# Substitutions in a minibinder against a HicB-like antitoxin

The target was the HicB-like antitoxin of toxin-antitoxin system domain-containing protein from the Parcubacteria group.

Target sequence: MHKNNNQYFTVFFAKNELNGYTATVPSLPGLVTEGRTLEEATKMVRDAIKCYIGGLKKAKEKIFQETEVGSFRIAVSV

Starting binder sequence: MRKYSAKEILKVLDIFLDMAEKGELPPSMDSFLKNAPRLVKKEDPEEYKKTEKKRKERMKKLPGYKKYFN

Here is the predicted structure of the unmutated complex.
Amino acid sequence: MHKNNNQYFTVFFAKNELNGYTATVPSLPGLVTEGRTLEEATKMVRDAIKCYIGGLKKAKEKIFQETEVGSFRIAVSV
Amino acid sequence: MRKYSAKEILKVLDIFLDMAEKGELPPSMDSFLKNAPRLVKKEDPEEYKKTEKKRKERMKKLPGYKKYFN
Repeated sequence: MHKNNNQYFTVFFAKNELNGYTATVPSLPGLVTEGRTLEEATKMVRDAIKCYIGGLKKAKEKIFQETEVGSFRIAVSV
Repeated sequence: MRKYSAKEILKVLDIFLDMAEKGELPPSMDSFLKNAPRLVKKEDPEEYKKTEKKRKERMKKLPGYKKYFN
């Protein structure tokens, strides 16, 4: 009923060959979603994460927290 | 950092396969039916082979099942 512990998941977006986006979640293996825009892909992946977590709970598996994750851009002369 | 094992992934896959058989699979999880078996096959071929036949028989009964085997 009353509950508001947000849990955070890292999502990677990559532009696909159909001019849309593919979203993956490193901590949730096998989860892949797509959307025609970044907004749509975000909506789809948010729903998929909720479903996956529900599946883990039904399977009585632990939900692991992400360890420290970071990203940055590295410039390389090619 | 802890990762889910092939057996744990297969348990989750079974949950969503049950939902798909009832026509209740969320669209956002549709690709999981395709991707999870491929991941298990790569990471634990023995467990994949052990569960492959029955899972494929169940999946072949789903509407539009061919998309899961590409």

All structures and effects on binding were computed, not measured.

## F16I, M29F and S31R

In the F16I/M29F/S31R variant, predicted recognition of the target was far poorer than in the starting design, which remained the parent. Binder F16, in helix 1, and M29, in helix 2, had both rested against target C51 and Y52, while binder S31 hydrogen-bonded to the backbone of target V32. The variant could not be placed reliably, so a disturbed hydrophobic fit was only one possible explanation.

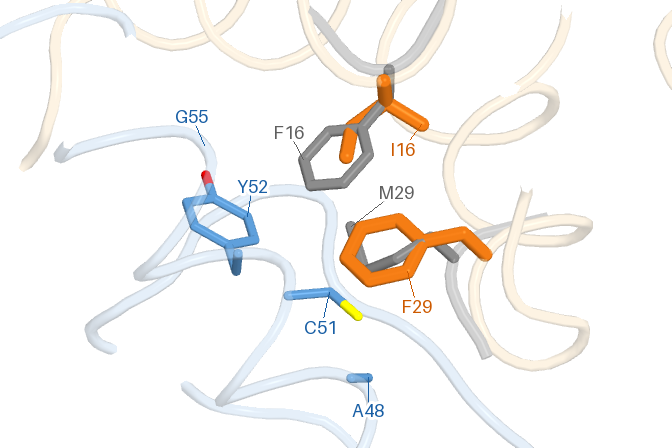
M29F and F16I near target A48, C51, Y52 and G55, with old side chains gray, new ones orange and target residues blue. Each close-up shows one of several predicted models, with close polar atoms joined by dashes; some don't hold up in repeat predictions, and the text doesn't count them.

## L39V

Our model estimated that L39V boosted binding. Leucine in helix 2 had packed against target P29, whereas the shorter valine only grazed P29 and G30. The reduced contact did not explain the gain, though a small side chain may have sat more easily beside this target loop. The variant became the parent.

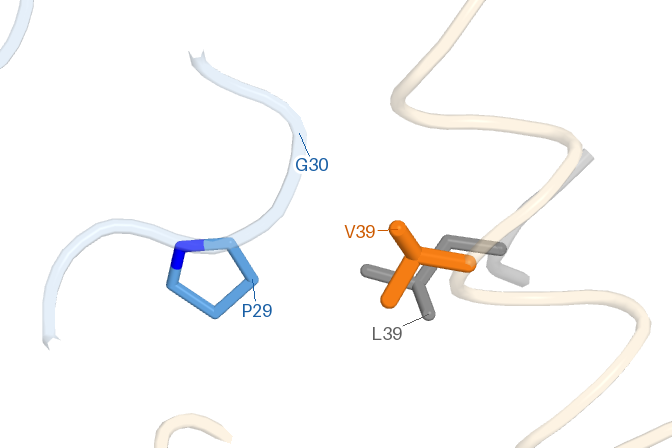
L39V beside target P29 and G30.

## K11I

What K11I produced in the prediction was much weaker binding. Lysine in helix 1 had formed a salt bridge with target E61; isoleucine lay against target A59 and I63 instead. Binder R2 and Y4 also lost contacts. The new hydrophobic packing apparently could not replace the charge pair, and lysine was kept.

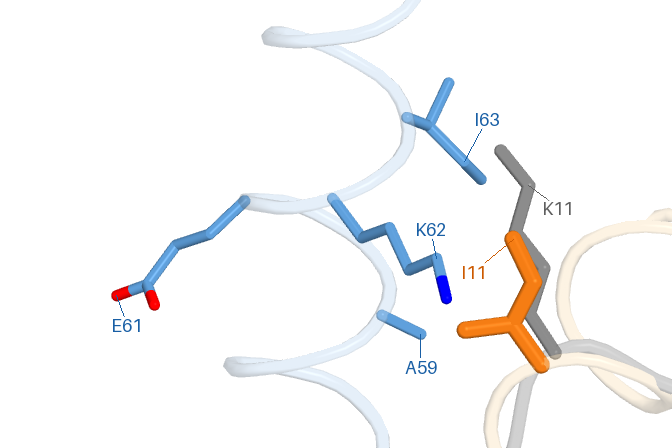
K11I with target A59, E61 and I63.

## K3R, Y4W and E8R

In the K3R/Y4W/E8R variant, modelled recognition was poorer. Y4, in the binder's N-terminal loop, had hydrogen-bonded to the target backbone at K62 and F64. Tryptophan bonded to the backbone of target S27 instead and lost the packing against F64. Binder R8 gained a salt bridge with target E61, while position 3 stayed peripheral. Losing the tyrosine's interactions may have outweighed the better charge match, and the parent stood.

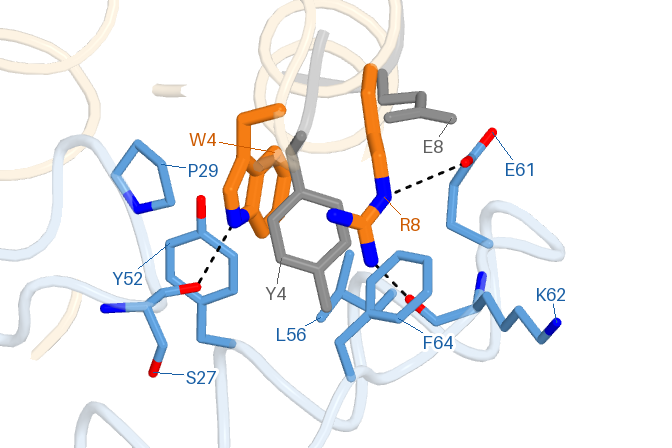
Y4W and E8R among target S27, E61, K62 and F64.

## M1A, A36K and V39Q

Our model estimated that M1A, A36K and V39Q together greatly diminished binding, and none was kept. Binder M1 had made no lasting contact, and A36 and V39 in helix 2 had only skimmed the target loop around G30. Longer polar side chains may have fitted poorly there, but no dependable complex emerged to show it.

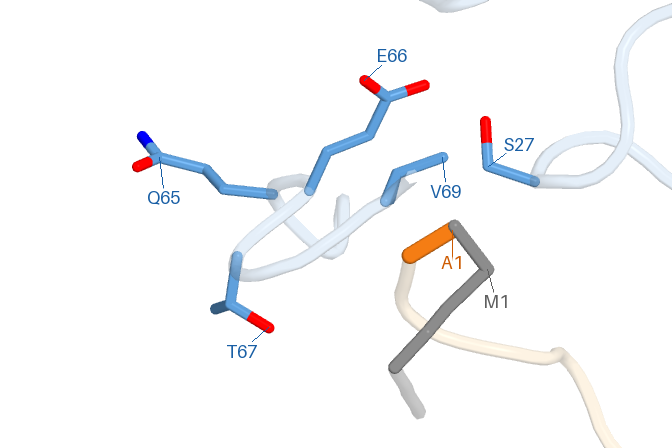
M1A, with the variant laid onto the parent's pose, near target Q65, E66 and T67.

## Y4F, K11R and F16M

What Y4F, K11R and F16M produced was far weaker computed binding. Binder F4 still lay against target P29 and L56 but lost the backbone hydrogen bonds. Binder R11, though positive, met target I63 instead of pairing with E61, and binder M16 kept target C51 but lost Y52 and G55. Each conservative substitution thus gave up a specific interaction, and the parent was retained.

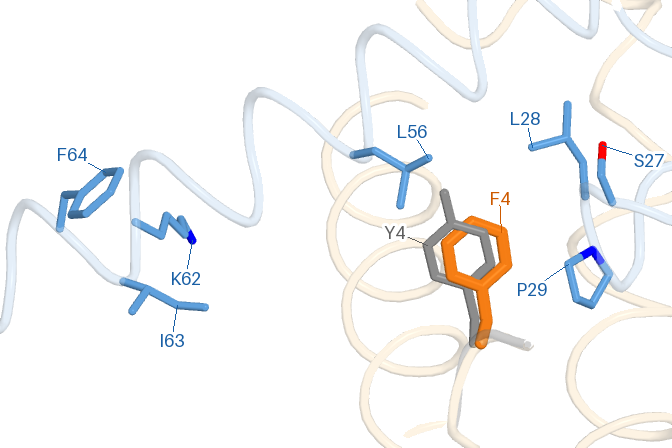
Y4F with target P29, L56, K62 and F64.

## Y4K, I9L and F32W

In the Y4K/I9L/F32W variant, recognition was predicted to be much poorer. Lysine at binder position 4 found no stable partner, while L9 in helix 1 preserved the contact with target P29. W32 in helix 2 added hydrogen bonds to the target backbone at P29 and G30. These probably could not offset the missing tyrosine, and the set was discarded.

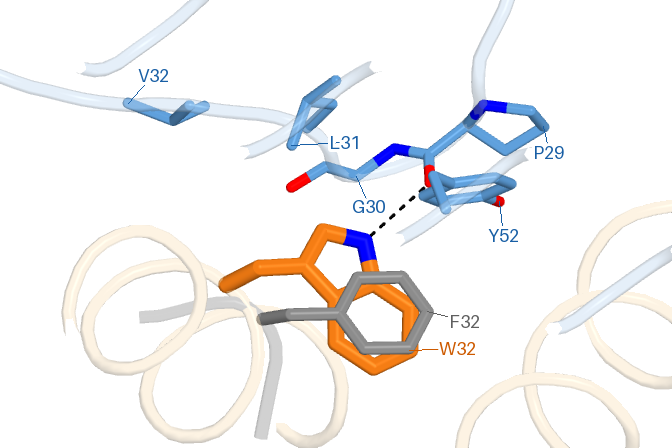
F32W against target P29, G30, L31 and Y52.

## R2S, S31A and R38K

Our model estimated that R2S, S31A and R38K left binding about the same. Binder position 2 lost target F64, and position 38 had no steady contact in either form. Binder A31 packed against target V32 in place of serine's hydrogen bond, while binder N35 gained a bond to the backbone of target G30. The losses seemed minor or compensated, and the parent was unchanged.

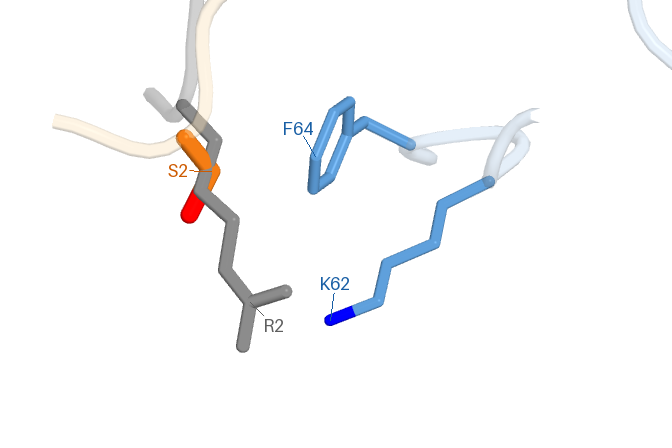
R2S near target K62 and F64.

## R2L, E8R and V39Q

What R2L, E8R and V39Q yielded was much weaker predicted binding. Binder L2 left the interface, R8 lay along target L56, E61 and F64 without a salt bridge, and binder Q39 bonded to the backbone of target G30. The unedited binder Y4 lost its backbone hydrogen bonds and its contact with target L56, a plausible source of the decline. The parent was kept.

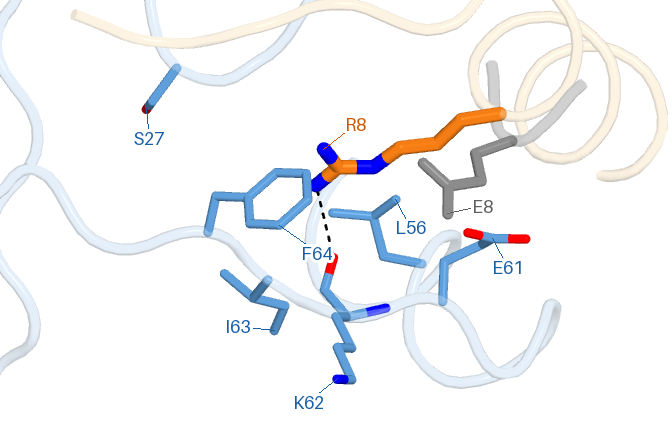
E8R with target L56, E61 and F64.

## S28N, N35K and A36F

In the S28N/N35K/A36F variant, computed recognition was far poorer. Along helix 2, binder S28 had hydrogen-bonded to target D47, and binder N35 had rested on target G30 and V32. Each replacement was larger and may have crowded this face, though the variant's placement was too uncertain to tell. None was carried forward.

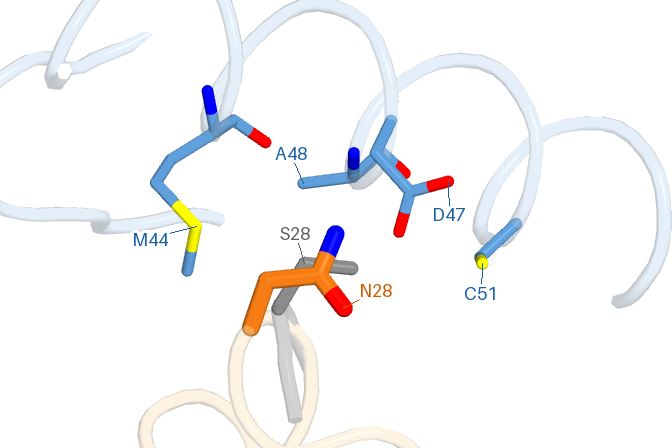
S28N, with the variant laid onto the parent's pose, near target D47 and A48.

## R2S

Our model estimated that R2S alone left binding essentially unchanged. Serine touched target P29 rather than F64, and the neighbouring binder K3 took up the F64 contact. The arginine therefore appeared dispensable, although it remained in the parent.

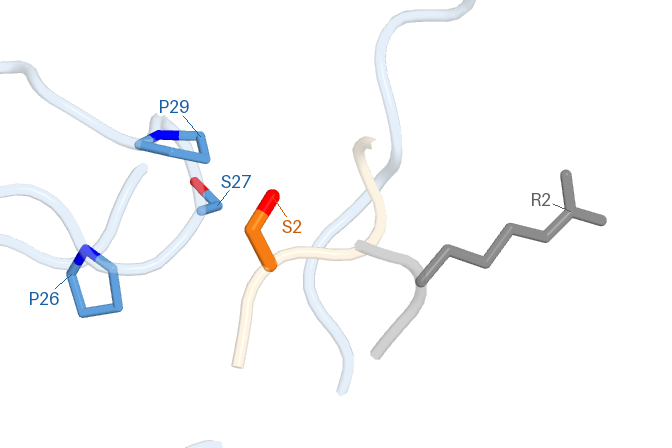
R2S, with the parent laid onto the new pose, near target P26, S27 and P29.

## M1G, E8Q and I15V

What M1G, E8Q and I15V produced was tighter predicted binding, and this variant became the parent. In helix 1, E8 had held a negative charge close to target E61; neutral glutamine kept the packing and added a hydrogen bond. Binder V15 touched target A59 as well as K58, and position 1 still had no steady contact. Relief of charge repulsion was a likely contributor, but no trial isolated it.

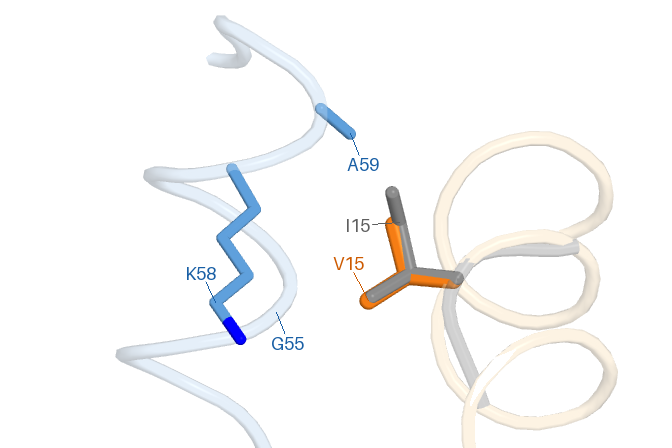
I15V beside target G55, K58 and A59.

## K11Y

In the K11Y variant, modelled recognition was poorer than in the new parent. Tyrosine only brushed target A59 and E61, where lysine had both packed against E61 and paired with its charge. Loss of that pairing was the simplest explanation, and lysine stayed.

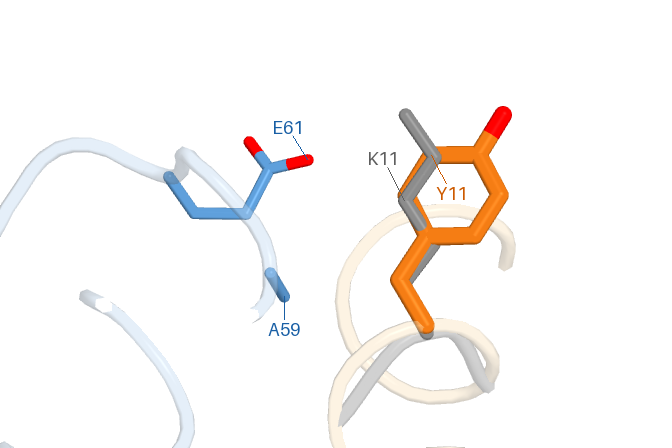
K11Y near target A59 and E61.

## R2K, Q8E and S28R

Our model estimated that R2K, Q8E and S28R diminished binding. Binder K2 kept the contact with target F64, but glutamate at position 8 restored the like charge beside target E61. Binder R28 reached target M44 yet lost the hydrogen bond to D47 and formed no salt bridge. Either of these last two substitutions could have been costly, and the parent stood.

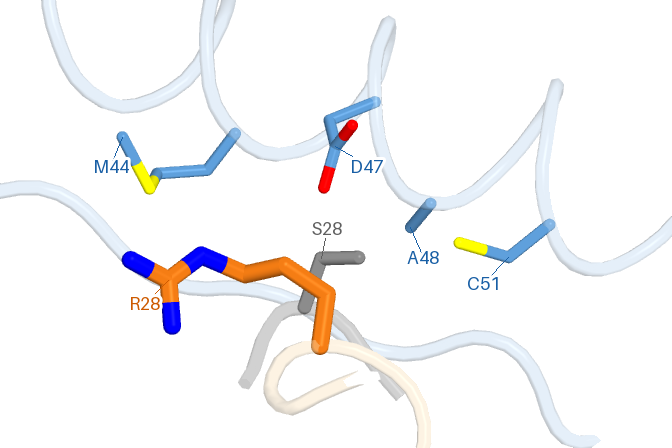
S28R against target M44, D47 and A48.

## Y4Q

What Y4Q gave was weaker computed binding. Glutamine kept neither the packing against target P29, L56 and F64 nor the backbone hydrogen bonds, and binder R2 also lost target F64. This single substitution suggested that the aromatic ring helped seat the N-terminal loop, so that a flexible polar side chain could not stand in. Tyrosine was retained.

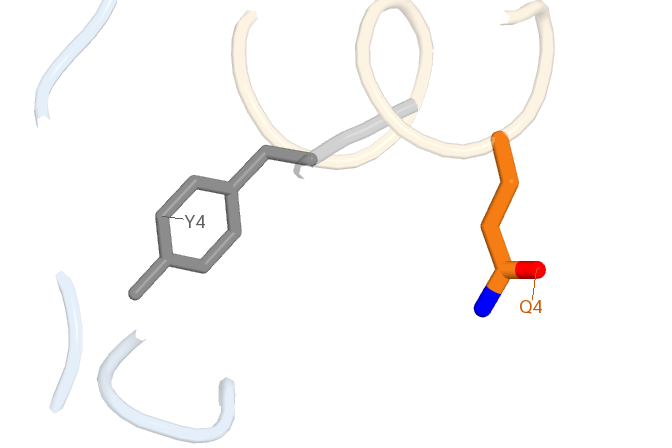
Y4Q, with the parent laid onto the new pose and no target residue near enough to draw.

## R2I, N35L and A36M

In the R2I/N35L/A36M variant, predicted recognition was much poorer. Binder I2 still met target F64. In helix 2, L35 kept target V32 but lost G30, while binder M36 settled against target P29 and G30, and binder I9 lost P29. Extra bulk over this target loop may have disturbed nearby packing, and the set was dropped.

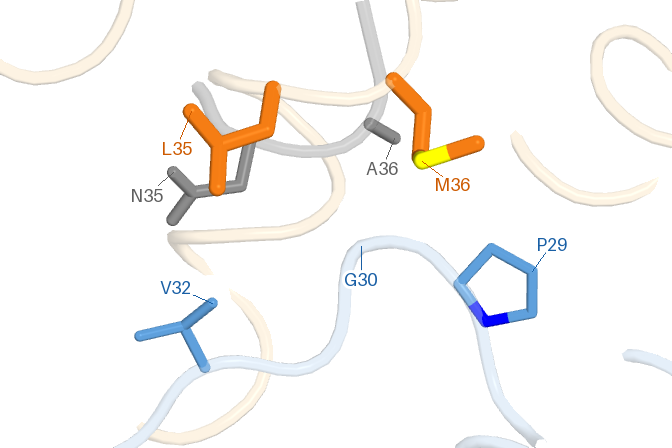
N35L and A36M with target P29, G30 and V32.

## K11F

Our model estimated that K11F sharply diminished binding. Phenylalanine rested on target A59 with no salt bridge to E61. Binder V15 lost target K58 and A59, and binder Y4 lost its bond to the backbone of target K62. As with isoleucine and tyrosine, an uncharged side chain seemed ill suited here, and the parent was kept.

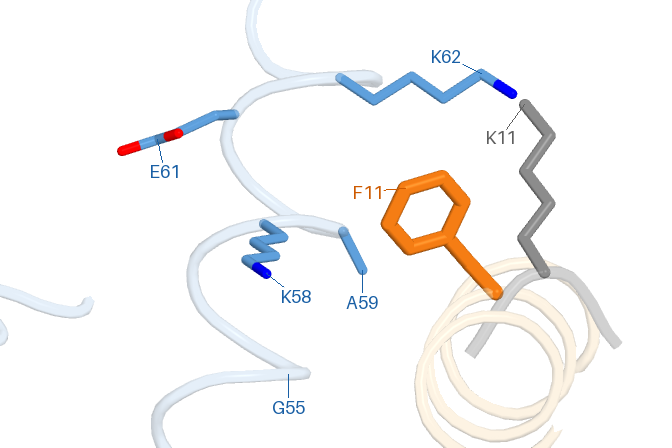
K11F among target K58, A59, E61 and K62.

## What the target wants from a binder

The best design carried M1G, E8Q, I15V and L39V. Its interface was modelled with confidence, and it was predicted to bind far better than the starting design.

Final binder sequence: GRKYSAKQILKVLDVFLDMAEKGELPPSMDSFLKNAPRVVKKEDPEEYKKTEKKRKERMKKLPGYKKYFN

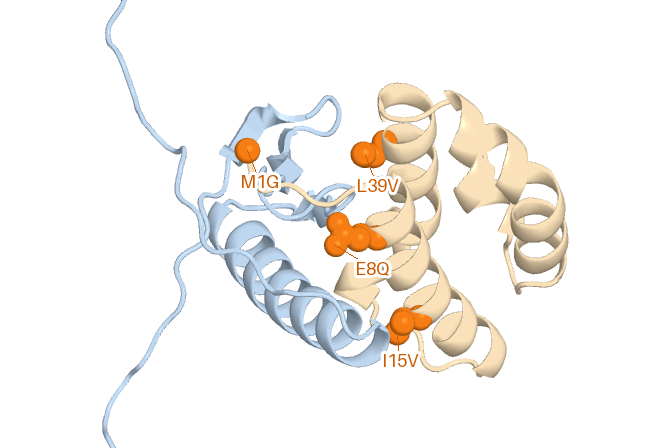
The final complex, with the target pale blue, the binder pale orange and side chains that differ from the start as orange spheres.

The predictions favored tyrosine at binder position 4, packed against target P29, L56 and F64 and bonded to the target backbone. Opposite target E61, they favored lysine at binder position 11 and, less certainly, a neutral hydrogen-bonding residue at position 8. The best design also kept hydrophobic F16, M29 and F32 around target C51 and Y52, and a small polar S28 beside target D47, although these were only ever changed alongside other substitutions.

Valine was preferred to leucine at binder position 39, and position 2 tolerated serine. The predictions disfavored replacing binder Y4 or K11 and, on the evidence of combined substitutions alone, a negative charge at position 8 or larger side chains at positions 28 and 36.